# Mutating a nanobody against a bacterial DUF1805 protein

The target is a bacterial protein containing a DUF1805 domain, and the binder is a nanobody. All structures and outcomes here are computed predictions, untested by experiment.

Target sequence: MSVDLSAFQQVRIELKRPLLMLVGSQGMLACGYLNPATFEKTGEAIAIVSGVSSFEDMRGTVISAVSPAAVALGVTPGMTGEEALQRFV

Starting nanobody: QVQLVETGGGLVQPGGSLRLSCTASGFTSPIYYMTWYRQAPGKQRELVAVILSKDDRTNYTDSVRGRFTISRDNTKNMVYLQMNSLKPEDTAVYYCNVNADDSWGQGTQVTVSS

Backbone model:
């Protein structure tokens, strides 16, 4: 079941590759421009999917990195972006 | 400074087995998870397996599930990858990583060739 993206703050900034973020109430799914280590310091949950050009790409892409707070929510590398979104809404 | 040293790669026939090892040192943060990645020539580095430090829960990319097993030694900051039933498409340089840190080792070459 696909999560409803309207529940997320959708951020797209046009750079040489788009900077993409889907910000939910519990955490965010973001593209490879962002570094989870920054969010370790703030205690925020983030999961990273790389090589994405759209929010729909993010759903199907395997997560490569997560912050500690994301691990606490049950989000790990190897899951899909869709699985992370279900936990971040 | 983080240092990662991968060993155990080699040339093996299809259906064979290898065990990779990784020694990790120099961390300033707690280890939350350890991962194995691989990169074949001309391809992006892809996640292979992850193990969580708290409870040793694991996950795998679909192409290796049931064939590869990630494990670790809590007392020595070591992570292992047991690779069974190897296939030519497993040919790659294998890298370990901790907490998705920006530091990488040299990797260890695995070549599966008939």
């Amino acid at each position: 079941m696909s999560v409803d993206l309207s529940a997320f703050q959708q951020v797209r900034i046009e750079l040489k590759r788009p900077l993409l973020m889907l910000v939910g109430s519990q955490g965010m799914l973001a593209c490879g421009y962002l570094n989870p280590a920054t969010f370790e310091k703030t205690g925020e949950a983030i999961a990273i999917v790389s090589g994405v050009s759209s929010f729909e790409d993010m759903r199907g892409t395997v997560i490569s990195a997560v912050s500690p707070a994301a691990v606490a929510l049950g989000v790990t590398p190897g899951m899909t972006g869709e699985e992370a979104l279900q936990r971040f809404v | 400074q983080v240092q990662l040293v991968e060993t155990g790669g080699g040339l093996v026939q299809p259906g064979g087995s290898l065990r990779l090892s990784c020694t990790a040192s120099g961390f300033t943060s707690p280890i939350y998870y350890m991962t194995w990645y691989r990169q074949a020539p001309g391809k992006q580095r892809e996640l292979v397996a992850v193990i969580l430090s708290k409870d040793d829960r694991t996950n795998y990319t679909d192409s290796v599930r049931g064939r590869f097993t990630i494990s670790r030694d809590n007392t020595k900051n070591m992570v292992y990858l047991q690779m069974n039933s190897l296939k030519p498409e497993d040919t790659a340089v294998y890298y370990c990583n901790v907490n998705a840190d920006d530091s990488w080792g040299q990797g260890t070459q695995v070549t599966v060739s008939s």

Numbering is sequential along each chain and follows no antibody scheme. The target site spans helical residues (Pro36, Ala37, Glu40, Pro68, Val71), a strand (Ser64 to Val66) and loops (Asn35, Gly74, Thr76 to Met79). Each round mutates the baseline, the best nanobody so far.

## Round 1

If the nanobody acquires Tyr33 to His in CDR1, which way does predicted binding move?

Downward, so the baseline stays. Tyr33 hydrogen-bonds to the target's Val66 backbone and rests against Val66, Val71 and Pro77. The histidine variant has no reliable pose, so the cause is uncertain.

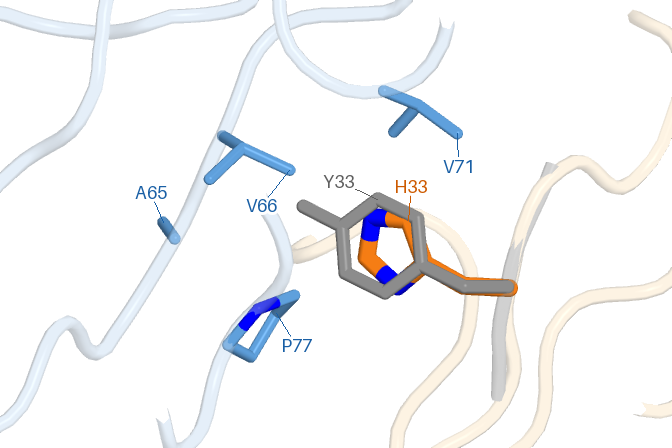
Tyr33 to His, overlaid on the earlier pose near target Val66, Val71 and Pro77, with the old side chain gray, the new orange and target residues blue. Here and below, any dashes link polar atoms that lie close in one sampled model; a bond that most other predictions lack is treated as absent in the text.

## Round 2

Would a variant with Tyr32 to Trp, Leu52 to Ile and Asn59 to Tyr bind better or worse?

Worse, by prediction. In CDR1, Tyr32 hydrogen-bonds to target Glu40 and touches Pro68. In CDR2, Leu52 covers target Val71 and Thr76, while Asn59 grazes the Thr76 to Met79 loop. The larger rings may crowd the site, but no dependable pose confirms this.

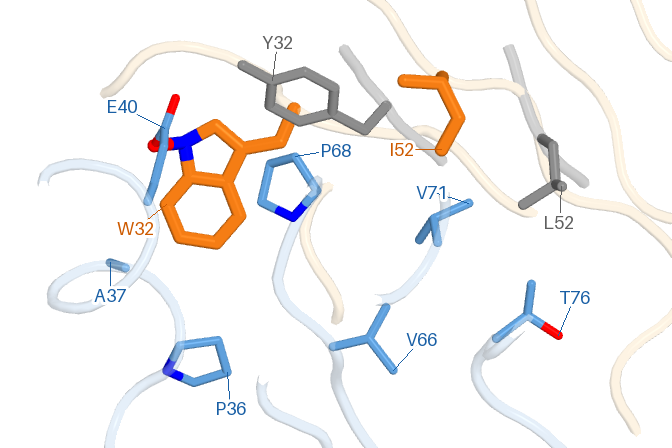
Tyr32 to Trp and Leu52 to Ile near target Glu40, Pro68, Val71 and Thr76.

## Round 3

Is it true that Leu52 to Val leaves binding unaffected?

No, predicted binding rises, and Val52 joins the baseline. Valine keeps target Thr76 but gives up Val71. Lost contact does not explain a gain, though the shorter side chain may let CDR2 settle more easily.

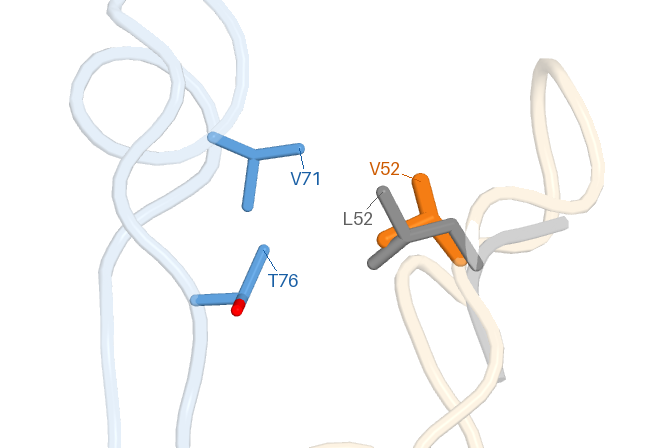
Leu52 to Val beside target Val71 and Thr76.

## Round 4

Is binding worse or better with Tyr32 to Ser?

Far better in the model, and Ser32 is kept. Serine still touches target Pro68 but leaves Glu40, which now hydrogen-bonds to binder Ser29. In CDR3, Asp102 gains a hydrogen bond to target Asn35, and Ala100 moves from target Ala65 to Pro36. Although framework Leu47 loses target Gly78, removing the ring seems to let the nanobody seat better.

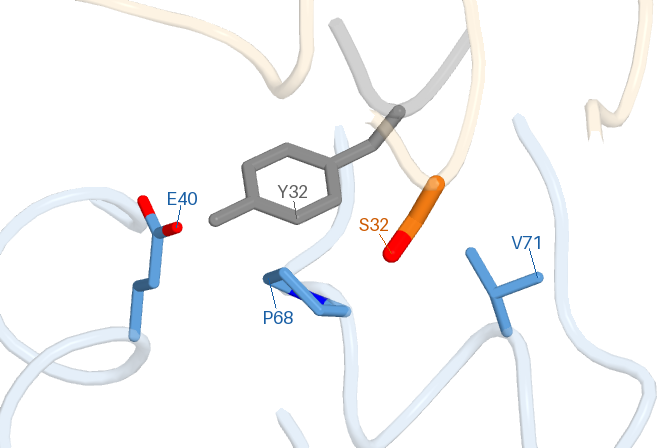
Tyr32 to Ser near target Glu40, Pro68 and Val71.

## Round 5

If the baseline acquires Asp102 to Val, where does predicted binding go?

It stays about flat, and Asp102 remains. Valine cannot make the hydrogen bond to target Asn35 and only brushes Asn35 and Ala37. That bond appears to contribute little.

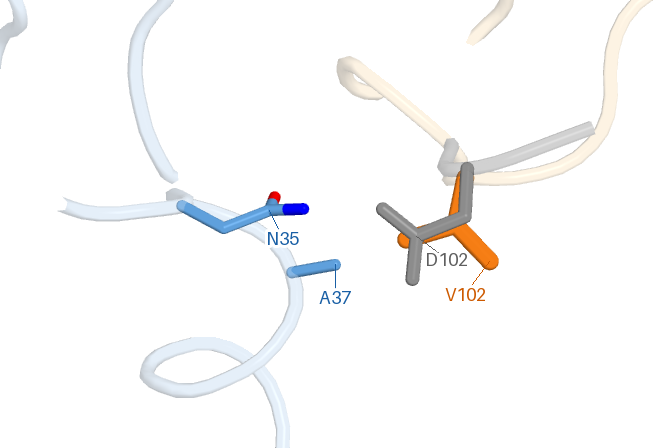
Asp102 to Val beside target Asn35 and Ala37.

## Round 6

Suppose you could order Tyr33 to His, Asp56 to Gly and Asn59 to Lys together. Would they beat the baseline?

Yes, predicted binding improves, and all three carry forward. His33 preserves the hydrogen bond to the target's Val66 backbone and trades Pro77 for Pro68. The longer Lys59 reaches past target Gly78 to Met79, while position 56 makes no lasting contact either way.

Binder Val52 now meets target Val71. Binder Ser29 loses target Glu40, and binder Asp101 approaches it despite their like charges. No single mutation can take the credit, but compared with round 1, histidine's effect seems to depend on its surroundings.

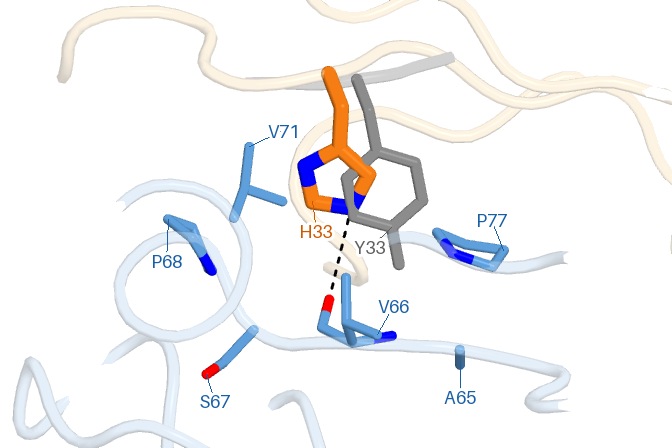
Tyr33 to His among target Val66, Pro68, Val71 and Pro77.

## Round 7

Does Arg57 to Pro, in CDR2, leave binding unchanged?

No, predicted binding falls sharply. Arg57 only skims target Gly74 and Thr76, and proline loses even that. Binder Asn99 gains a hydrogen bond to target Glu40, but His33 leaves target Pro68 and Asp101 leaves Glu40. Proline's constrained backbone may reshape the loop and shift the pose.

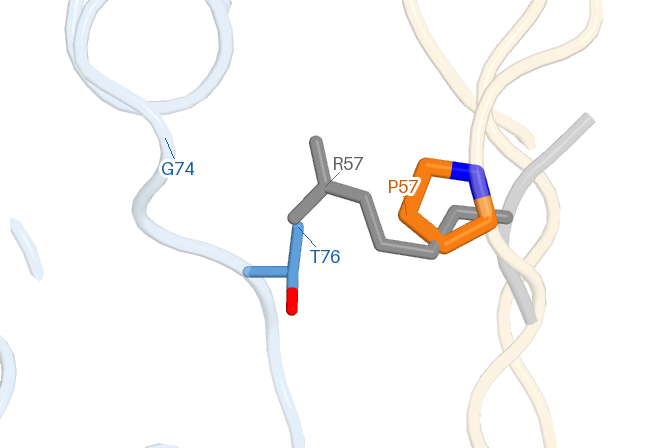
Arg57 to Pro near target Gly74 and Thr76.

## Round 8

Is binding worse or better with Arg57 to Asn, Lys59 to Trp and Asp101 to Phe?

Much worse, the model predicts, with no trustworthy pose. Phenylalanine removes the like-charge pairing with target Glu40, but any benefit is hidden. Tryptophan may be too broad for lysine's place against target Gly78 and Met79, and losing Arg57 could also matter.

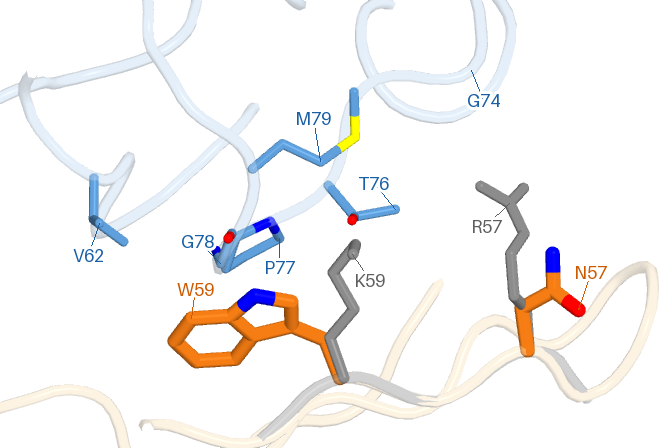
Lys59 to Trp and Arg57 to Asn, overlaid on the earlier pose near target Gly74 to Met79.

## Round 9

With Ser32 to Lys, His33 to Tyr and Lys59 to Asn, which way would binding move?

Steeply downward, by prediction, and the pose is uncertain. Two mutations undo parts of round 6, while the third puts a long, charged chain where serine meets target Pro68. Crowding is plausible but is not isolated here.

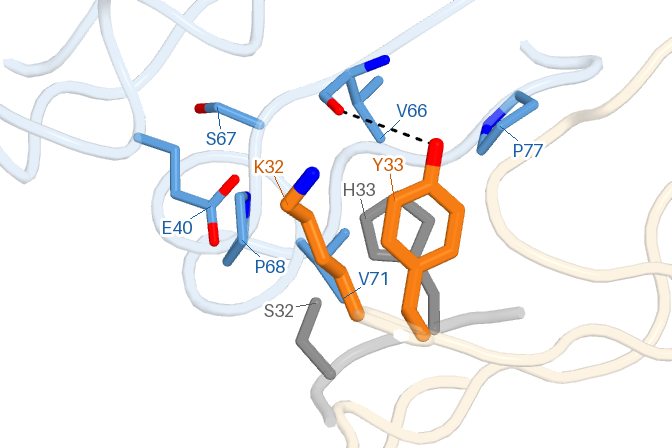
His33 to Tyr and Ser32 to Lys near target Glu40, Val66, Pro68 and Val71.

## Round 10

Would an Asn99 to Asp variant bind better or worse than the baseline?

Far worse in prediction, with no settled pose. Asn99, in CDR3, lies against target Glu40 and Pro68. Aspartate is similar in size but negative, so repulsion from Glu40 is a likely cause, especially with binder Asp101 already close.

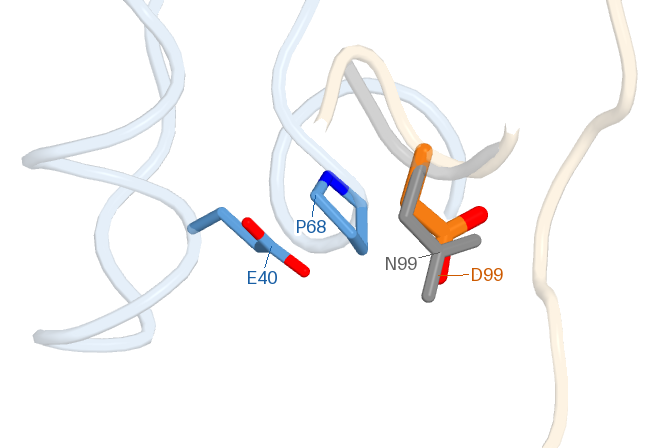
Asn99 to Asp, overlaid on the earlier pose beside target Glu40 and Pro68.

## Round 11

Is it true that Ser32 to Tyr makes no difference?

No, predicted binding drops heavily and the pose becomes unreliable. This reverses round 4 and supports the inference that the space beside target Pro68 suits a small side chain.

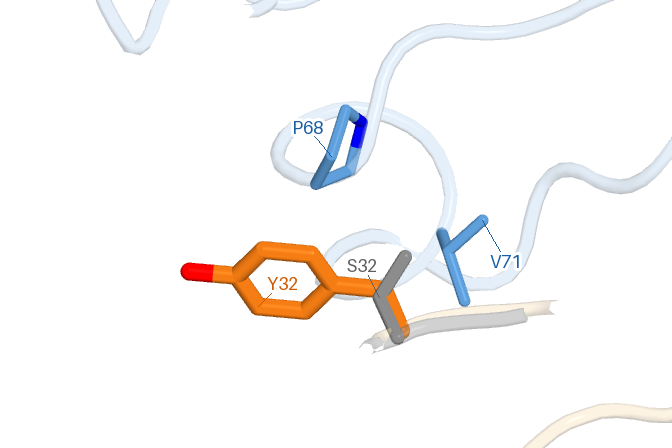
Ser32 to Tyr, overlaid on the earlier pose near target Pro68 and Val71.

## Round 12

Is binding worse or better with His33 to Tyr, Ser53 to Ile and Gly56 to Asp?

Far worse, as modelled. Tyrosine keeps the bond to the target's Val66 backbone but swaps Pro68 for Pro77. Binder Val52 loses target Val71, and Asp101 leaves target Glu40. Positions 53 and 56 make no stable contact, though they could alter CDR2's shape, so the blame cannot be assigned.

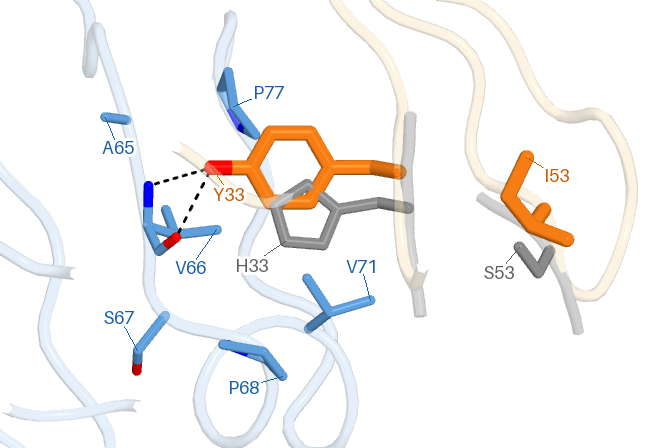
His33 to Tyr and Ser53 to Ile, with target Val66, Pro68, Val71 and Pro77.

## Round 13

If the baseline acquires Val50 to Ile, in CDR2, where does binding go?

Far down, the model predicts, without a credible pose. Val50 sits against target Pro77. Isoleucine is also hydrophobic and just one carbon larger, which suggests a tight fit.

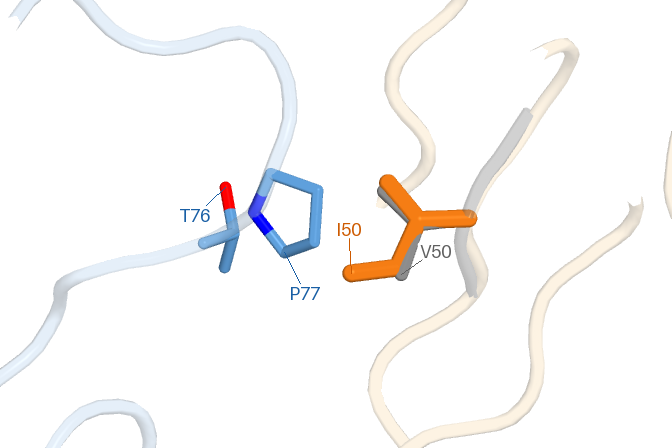
Val50 to Ile, overlaid on the earlier pose beside target Thr76 and Pro77.

## Round 14

Would a variant with Arg57 to Ser, Lys59 to Asn and Ala100 to Thr outperform the baseline?

No, predicted binding is much worse. Thr100 keeps target Pro36 and adds a hydrogen bond to the Val66 backbone. However, Ser57 loses touch with the target, Asn59 falls short of target Met79, and Asp101 leaves target Glu40. The added bond does not rescue the combination.

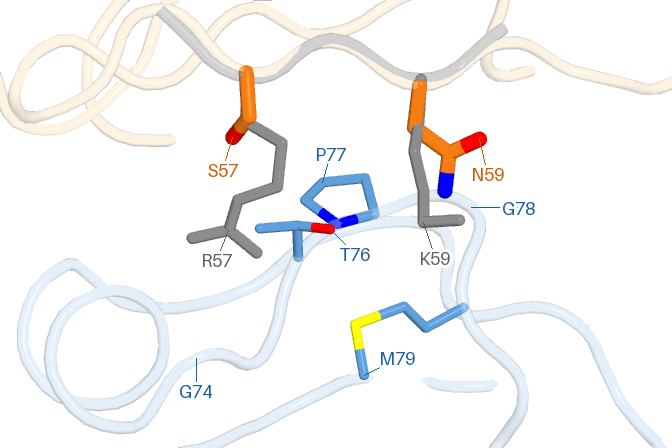
Lys59 to Asn and Arg57 to Ser near target Gly74, Thr76, Gly78 and Met79.

## Round 15

Do Arg57 to Tyr, Asn99 to Ser and Asp102 to Tyr leave binding unaffected?

No, a large drop is predicted. Tyr57 gains packing against target Thr76, and Tyr102 exchanges target Asn35 and Ala37 for Pro36 and Ala65. The shorter Ser99 hardly reaches target Glu40 and Pro68, and His33 loses both Pro68 and its backbone hydrogen bond. Gains at the edges seem to come at the center's expense.

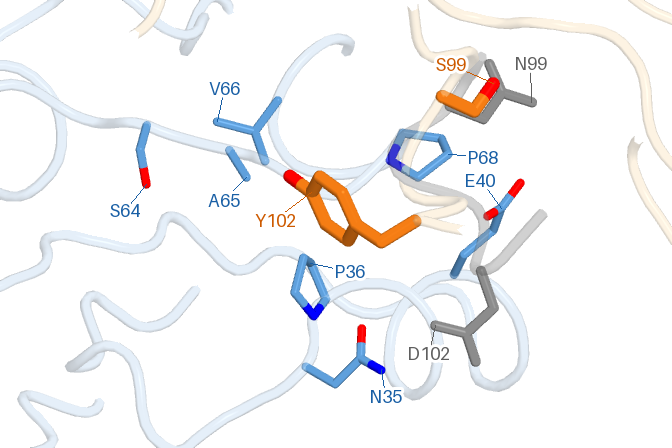
Asp102 to Tyr and Asn99 to Ser near target Asn35, Pro36, Glu40, Ala65 and Pro68.

## Round 16

Is binding worse or better with His33 to Met?

Far worse by prediction, with no convincing pose. Methionine could cover the target's hydrophobic Val66, Pro68 and Val71, but its side chain cannot donate a hydrogen bond to the Val66 backbone. Histidine and tyrosine both can, so a polar ring probably matters here.

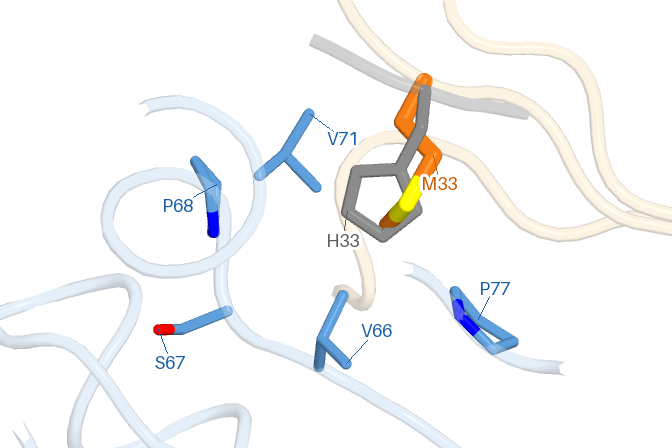
His33 to Met, overlaid on the earlier pose near target Val66, Pro68 and Val71.

## Round 17

With Arg57 to Lys, Ala100 to Gly and Asp102 to Tyr, which way would binding move?

Strongly downward in the model. Lys57 keeps the charge but holds no contact, and Gly100 lacks the methyl that rested on target Pro36. Tyr102 touches target Asn35 without hydrogen-bonding. As in round 7, Asn99 bonds to target Glu40 while His33 loses target Pro68 and Asp101 leaves Glu40, suggesting a similar shift in pose.

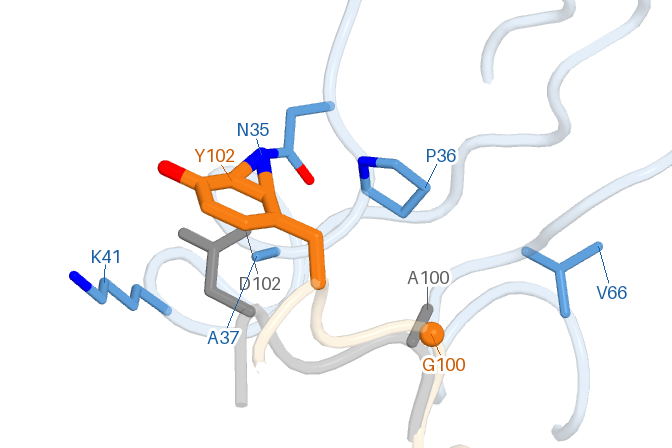
Asp102 to Tyr and Ala100 to Gly near target Asn35, Pro36, Ala37 and Val66.

## Round 18

Would a variant with Val50 to Ile, Val52 to Leu and Asp102 to Lys bind better or worse?

Much worse, by prediction, and no clear pose emerges. Both valines grow, against target Pro77 and Val71 respectively, and the charge beside target Asn35 flips. Rounds 3 and 13 already disfavor the larger hydrophobic residues, so lysine's effect is unknown.

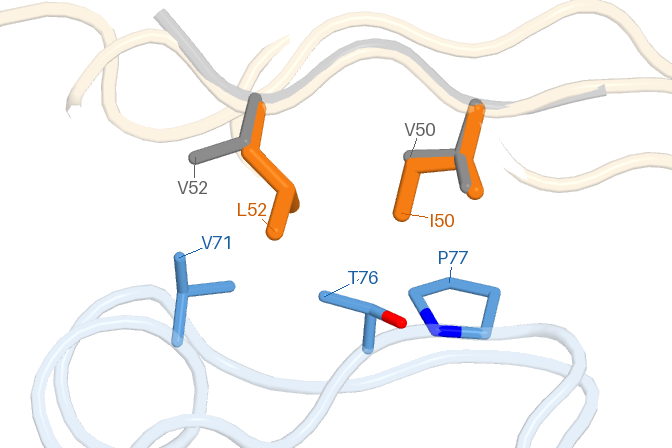
Val52 to Leu and Val50 to Ile, overlaid on the earlier pose near target Val71, Thr76 and Pro77.

## Round 19

Is it true that Ser32 to Asn, Asn99 to Trp and Asp102 to Tyr leave binding as it is?

No, predicted binding falls steeply, and the pose is unresolved. All three side chains grow, two beside target Pro68 and one beside target Asn35 and Ala37. Overfilling is a reasonable but unconfirmed explanation.

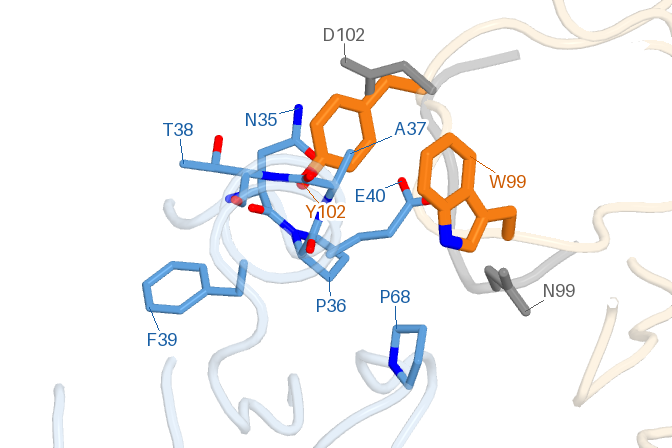
Asn99 to Trp and Asp102 to Tyr, overlaid on the earlier pose near target Asn35, Ala37, Glu40 and Pro68.

## What the target favors

The best design is the round 6 nanobody, carrying Ser32, His33, Val52, Gly56 and Lys59. It has a confidently modelled interface and is predicted to bind far better than the start.

Final nanobody: QVQLVETGGGLVQPGGSLRLSCTASGFTSPISHMTWYRQAPGKQRELVAVIVSKDGRTKYTDSVRGRFTISRDNTKNMVYLQMNSLKPEDTAVYYCNVNADDSWGQGTQVTVSS

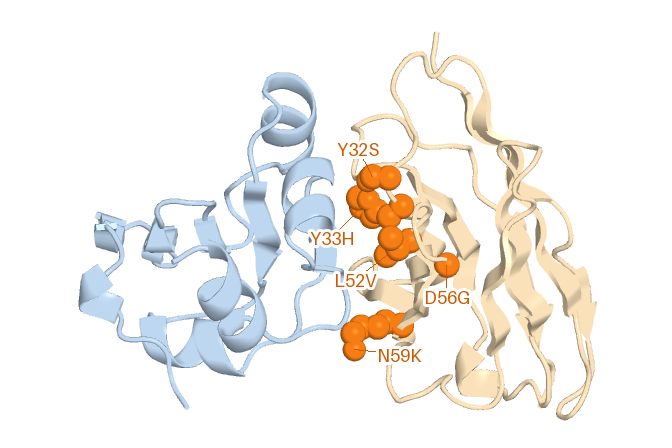
The final complex, with the target pale blue, the binder pale orange and side chains that differ from the start as orange spheres.

The predictions favor compact side chains: serine at binder position 32 against target Pro68, and valines at 50 and 52 against target Pro77 and Val71. Position 33 suits a ring that hydrogen-bonds to the target's Val66 backbone, with histidine favored only in the company of the other retained mutations. In the framework, Tyr37 bonds to the target's Ser64 backbone and Leu47 touches target Pro77, though neither is varied.

Neutral Asn99 is preferred to aspartate beside target Glu40. With less certainty, the predictions support Ala100 on target Pro36 and Lys59 along target Gly78 and Met79. Every variant lacking Arg57 fares far worse despite its light contact, although only proline is tried alone. Position 102 tolerates valine.

The predictions argue against bulk at 32, 50 and 52, methionine at 33, proline at 57 and further negative charge near target Glu40.